Designing a minibinder for the C2 domain of mouse synaptotagmin-17

Target sequence: QLGMLHFSTQYDLLHNHLTVRVIEARDLPPPISHDGSRQDMAHSNPYVKICLLPDQKNSKQTGVKRKTQKPVFEERYTFEIPFLEAQRRTLLLTVVDFDKFSRHCVIGKVAVPLCEVDLVKGGHWWK

Starting binder sequence: DDEDEEIRSFFRSTFRRLYRYGPSEAIENIREIYRYVMSLPRKQRRRLFRQLKSLFDHLFEQLQ

Backbone model:
Amino acid sequence: QLGMLHFSTQYDLLHNHLTVRVIEARDLPPPISHDGSRQDMAHSNPYVKICLLPDQKNSKQTGVKRKTQKPVFEERYTFEIPFLEAQRRTLLLTVVDFDKFSRHCVIGKVAVPLCEVDLVKGGHWWK
Amino acid sequence: DDEDEEIRSFFRSTFRRLYRYGPSEAIENIREIYRYVMSLPRKQRRRLFRQLKSLFDHLFEQLQ
Repeated sequence: QLGMLHFSTQYDLLHNHLTVRVIEARDLPPPISHDGSRQDMAHSNPYVKICLLPDQKNSKQTGVKRKTQKPVFEERYTFEIPFLEAQRRTLLLTVVDFDKFSRHCVIGKVAVPLCEVDLVKGGHWWK
Repeated sequence: DDEDEEIRSFFRSTFRRLYRYGPSEAIENIREIYRYVMSLPRKQRRRLFRQLKSLFDHLFEQLQ
């Protein structure tokens, strides 16, 4: 029910850069209106927040894609982090719906411990 | 043992390549990584080595 998120990671040992590419999402659930009724997916305005847990203050955020259940973001974000520190972090991607009343509703989350990821080939996930 | 010698040989070769062809600014960071790898228990050391070997191989391909 949570939909799927397509993203990739790549690490650069020379510059201590972790690059996260947020590509697209699919099958996002329709937003739920304030009265609890389910709305048409054409009213979804998704964006994605990216952080490296446990640090939630140095977060990145995609642009909001308006009125779509199949947003294409194709945005890249770079975190300056030493390789050994990255091994202790968890990549958290949070899909959020931004409604017309400026309310933010979490649609879903993907958590990936970086120590379990092949950082070289820019692993691609649909979660 | 044989697995530890494989790791030491890989890093020795990697350092030789870095000293000769660059980039020299990565050498100290990678030396720190090597020390950390060799400080780990055997299973963790082997797991991290496989990931690091993959990273270095990819890096070398990009520099060609």

Every structure and binding outcome here comes from computation, not from experiment.

1. Is predicted complex formation with the target favoured or disfavoured by L55->V? Result: Neither; it is about unchanged, and the starting design remains the incumbent. L55, in binder helix 3, lies against a largely hydrophobic patch of target Y11, L13, F83, L119 and V120. Valine is shorter but still nonpolar, which may be enough here, although the variant cannot be placed reliably on the target.

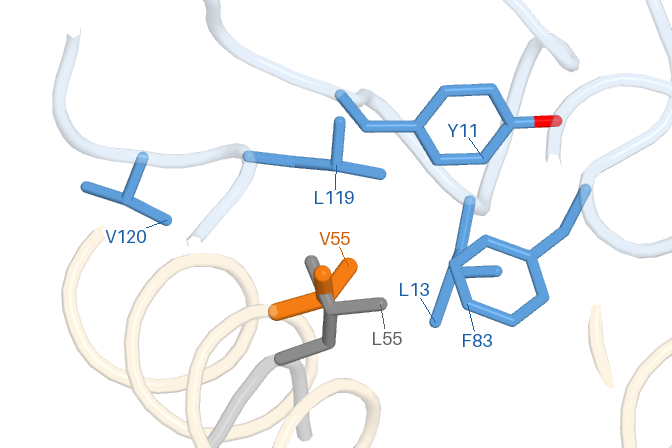
L55->V beside target Y11, L13, F83, L119 and V120, with the old side chain gray, the new one orange and target residues blue. Dashes in these pictures mark polar contacts in a single prediction; a bond that most other predictions lack is treated as absent in the text.

2. Does R47->Y impair predicted binding to the target? Result: No; binding is left about intact, and the incumbent stays. R47, in binder helix 3, only grazes target C115 and E116. Tyrosine forms a hydrogen bond to the backbone of target C115, but this brings no clear advantage.

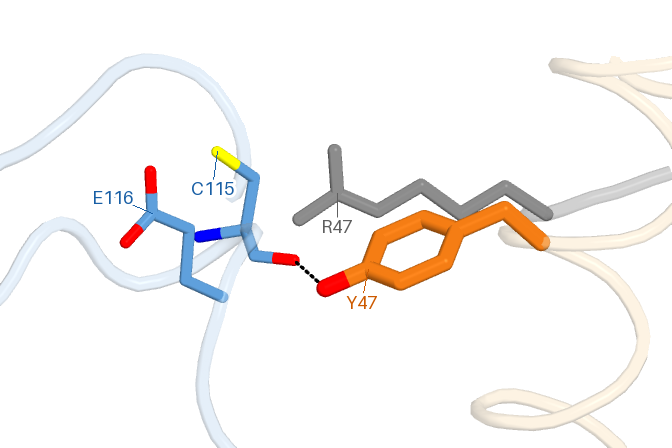
R47->Y with target C115 and E116.

3. Is the L52->E variant expected to bind the target worse? Result: Yes, worse, so it is dropped. L52, in binder helix 3, rests against target F83, while the variant's position on the target is uncertain. A charged carboxylate is probably a poor replacement for leucine beside an aromatic ring, where it would shed water without gaining a polar partner.

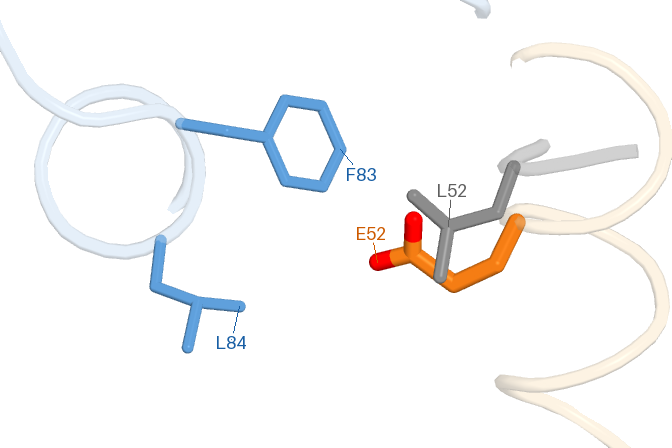
L52->E near target F83 and L84.

4. Is N29->E likely to strengthen binding in the model? Result: Yes, likely, and the variant becomes the incumbent. Both the old and new side chains hydrogen-bond from binder helix 2 to target N16; glutamate's extra reach and charge may suit this polar site better. Elsewhere, binder Q51 gains contact with target D118 and a hydrogen bond to the target L119 backbone, and binder L59 reaches target L13. Binder L55 loses target L119, and binder H58 loses its hydrogen bond to target Q10 and its contact with target V120. The benefit may therefore come partly from a shifted fit.

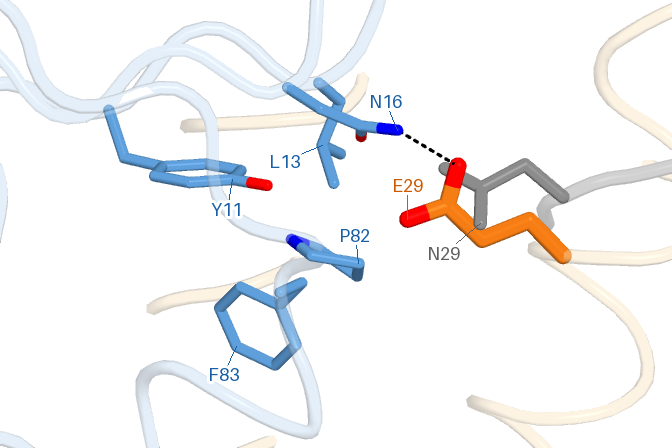
N29->E among target Y11, L13, N16, P82 and F83.

5. Does the model favour or disfavour complex formation after Y36->F? Result: It is disfavoured, and tyrosine is kept. Y36, in binder helix 2, leans on target L84, and the variant has no dependable bound arrangement. Only the hydroxyl is removed, which suggests that the ring's polar tip matters, though no hydrogen bond to the target accounts for this.

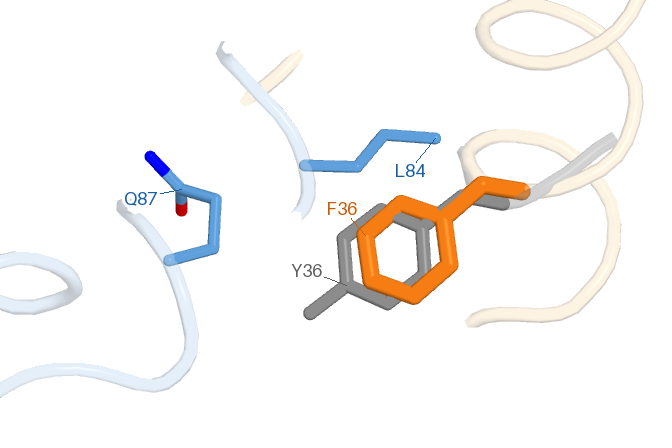
Y36->F next to target L84 and Q87.

6. Is I33->A predicted to impair binding? Result: Yes, severely, and the incumbent stands. I33, in binder helix 2, covers F83 and L84, two neighbours in a target helix. With alanine, the docking becomes uncertain. A lone methyl group probably cannot fill the space against these large hydrophobic side chains.

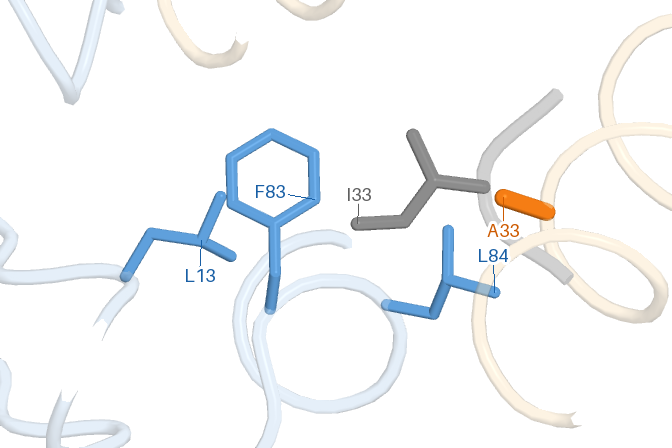
I33->A with target L13, F83 and L84.

7. Is the Q44->R variant going to bind worse, according to the prediction? Result: Yes, far worse, so it is discarded. Q44, in binder helix 3, has no consistent contact with the target, yet the arginine variant cannot be placed with confidence. The contacts do not explain this loss.

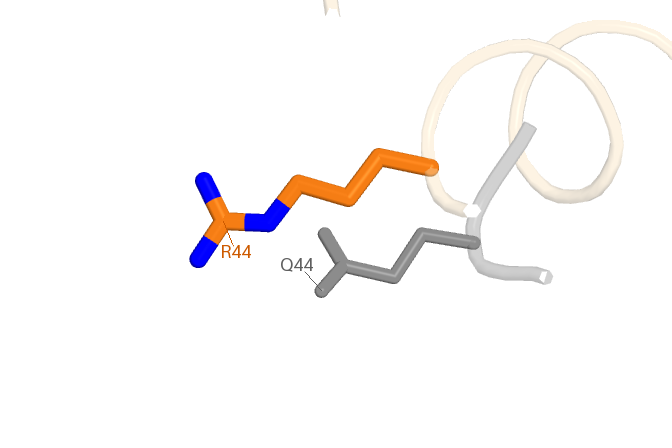
Q44->R, with no target residue close enough to be drawn.

8. Is Q62->V expected to strengthen binding? Result: No, it probably weakens it, and glutamine stays. Q62, near the end of binder helix 3, touches L14 in a target loop, whereas the variant's contacts are unresolved. Valine is more hydrophobic, but it is also shorter, unable to hydrogen-bond through its side chain and less suited to a helix; any of these could be responsible.

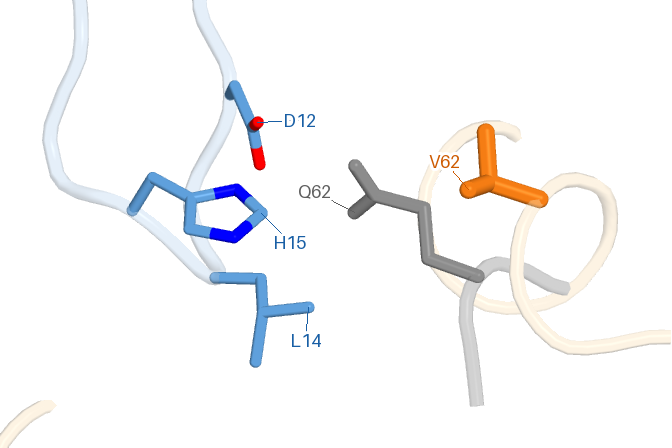
Q62->V near target D12, L14 and H15.

9. Is computed complex formation favoured or disfavoured by L55->E? Result: Strongly disfavoured, and the incumbent is unchanged. Binder L55 now nestles among target Y11, L13, F83 and V120, and the glutamate variant yields no trustworthy complex. Since valine is about neutral in step 1, this patch seems to tolerate a smaller nonpolar group much better than a charge.

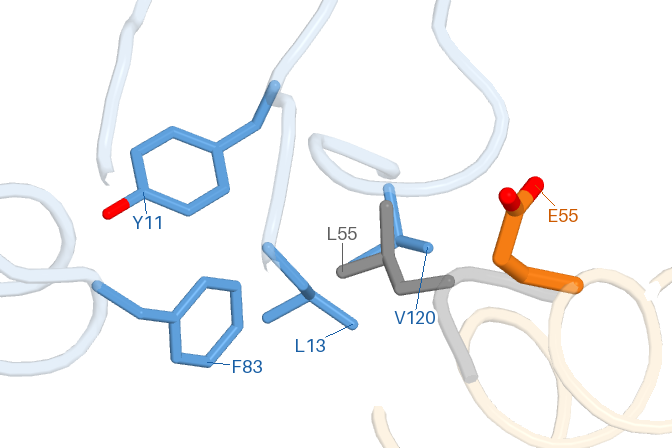
L55->E facing target Y11, L13, F83 and V120.

10. Does E29->I impair modelled binding? Result: Yes, binding is greatly impaired, so glutamate is retained. Binder E29 hydrogen-bonds to target N16, which an isoleucine side chain cannot do, and the variant's placement is doubtful. Asparagine and glutamate both make that bond, so the position appears to need a polar group.

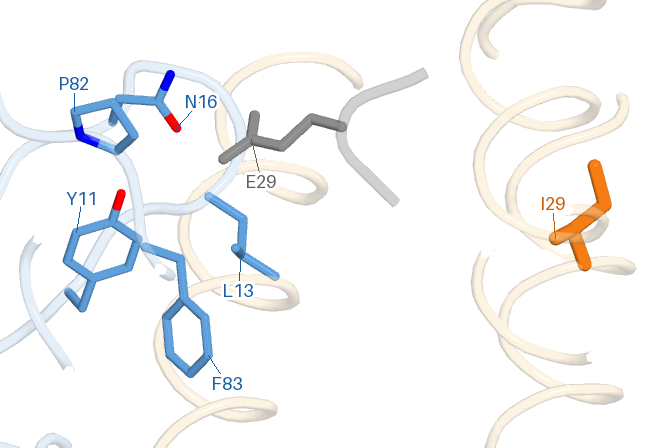
E29->I laid onto the incumbent's pose, with target Y11, L13, N16, P82 and F83.

11. Is the Y36->W variant predicted to bind the target worse? Result: Yes, much worse, and it is set aside. The contact between binder Y36 and target L84 gives way to an uncertain docking. Tryptophan is bulkier than tyrosine and, like phenylalanine in step 5, lacks its hydroxyl, so an aromatic ring alone is apparently insufficient.

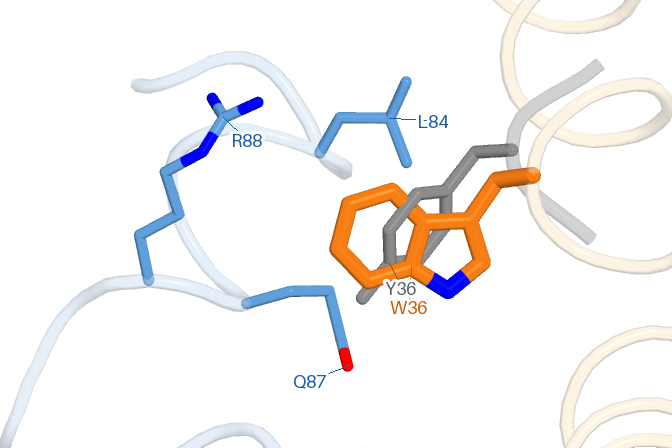
Y36->W beside target L84, Q87 and R88.

12. Is S54->T likely to strengthen predicted binding? Result: Yes, by a large margin, and this variant takes over as the incumbent. S54, in binder helix 3, only brushes V120 in a target loop, whereas threonine sits firmly against it. The added methyl group plausibly supplies nonpolar contact while the hydroxyl is preserved. Binder Q51 also gains contact with target V120 but loses a hydrogen bond to the target V117 backbone, and binder L55 loses contact with target F83 in this model.

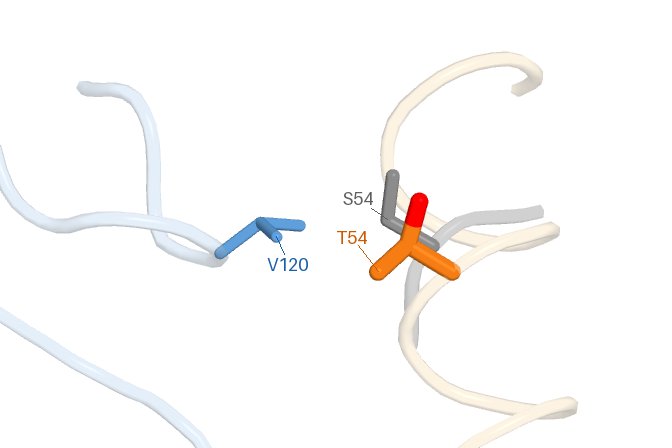
S54->T with target V120.

13. Is complex formation predicted to be favoured or disfavoured by F56->Y? Result: Favoured, and the substitution joins N29->E and S54->T in the incumbent. Both rings, in binder helix 3, lie against target L13. Tyrosine preserves that hydrophobic contact and adds a hydroxyl, but no new interaction with the target appears, so the contacts leave the gain unexplained.

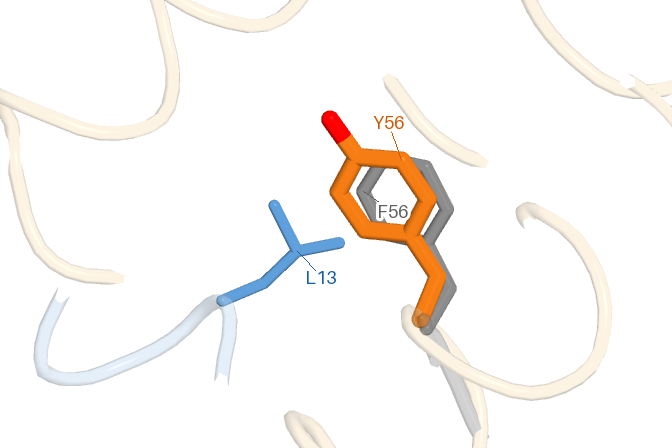
F56->Y with target L13.

14. Does L48->M impair binding in the model? Result: No; binding is essentially intact, and the incumbent keeps its leucine. Either side chain reaches from binder helix 3 to target F83. The two are nonpolar and similar in size, which probably makes them interchangeable against this ring.

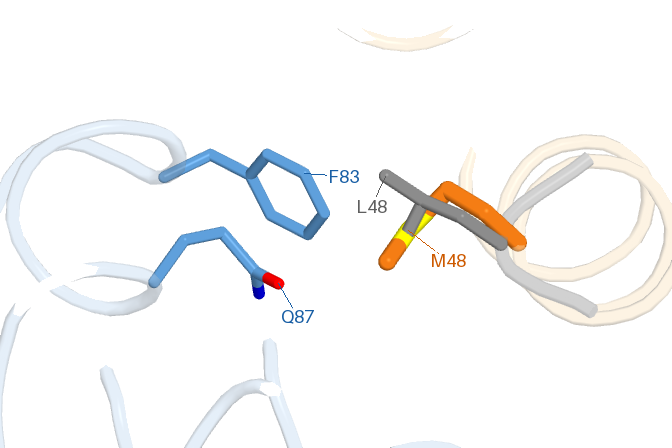
L48->M near target F83 and Q87.

15. Is the Y36->W variant of the present incumbent expected to bind worse? Result: Yes, worse, so tyrosine stays. Binder Y36 now touches both L84 and Q87 of the target, while tryptophan keeps only L84. Binder Q62 also loses a hydrogen bond to target D12. The penalty is smaller than in step 11, but it again suggests that tyrosine's shape and polar tip suit this partly polar site.

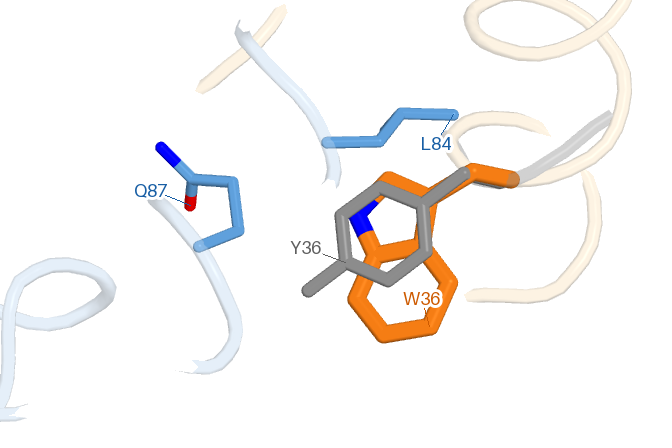
Y36->W with target L84 and Q87.

16. Is Q51->Y likely to strengthen computed binding? Result: No, it probably weakens it greatly, and the incumbent holds. Q51, in binder helix 3, hydrogen-bonds to the backbone of target L119 and touches target V120. Tyrosine gives up both to lie against target F83, and binder L55 loses target V120 as well. The new aromatic contact apparently cannot make up for the lost hold on this target loop.

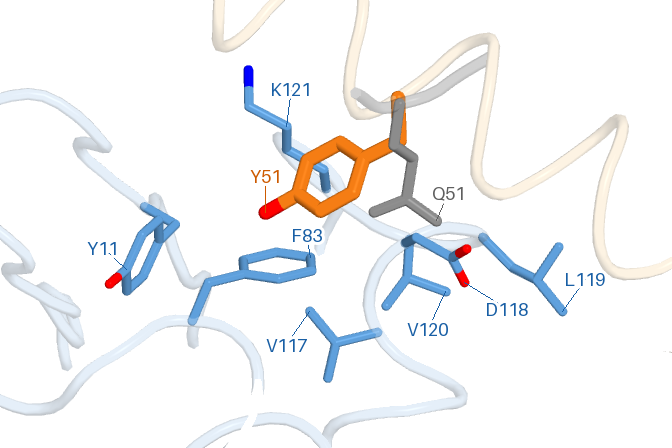
Q51->Y amid target Y11, F83 and the stretch from V117 to K121.

The best design overall is the incumbent from step 13, carrying N29->E, S54->T and F56->Y. It is predicted to bind far better than the starting design, and its interface is modelled with confidence.

Final binder sequence: DDEDEEIRSFFRSTFRRLYRYGPSEAIEEIREIYRYVMSLPRKQRRRLFRQLKTLYDHLFEQLQ

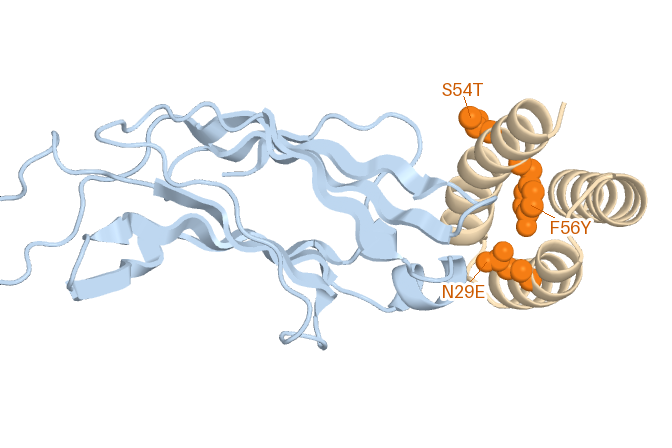
The whole final complex, with the target pale blue, the binder pale orange and the side chains that differ from the start as orange spheres.

The predictions favour a binder that covers the target's hydrophobic side chains with nonpolar ones of its own. In the final model, binder I33, L48, L52 and L55 surround target F83, with I33 also reaching target L84 and L55 reaching target L13 and V120. Methionine is tolerated at binder position 48 and, less certainly, valine at 55. Target L13 and L14 form a further patch, covered by binder P23, Y56, L59, Q62 and L63, with tyrosine preferred to phenylalanine at 56.

Around this core, the predictions favour particular polar side chains on the binder. Glutamate does best of those tried at 29, where it ends up hydrogen-bonded to the target F83 backbone rather than to target N16. Tyrosine suits 36, beside target L84 and Q87, and threonine suits 54, against target V120. Glutamine is preferred at 51, bonding to the target L119 backbone, and at 62, bonding to target D12. Binder R47 bonds to the target C115 backbone, though tyrosine does about as well there in the starting design.

The changes the predictions argue against in the binder are a negative charge at 52 or 55, shrinking I33 to alanine, branched nonpolar residues at 29 or 62, other aromatic rings at 36, tyrosine at 51 and, for reasons the contacts do not reveal, arginine at 44.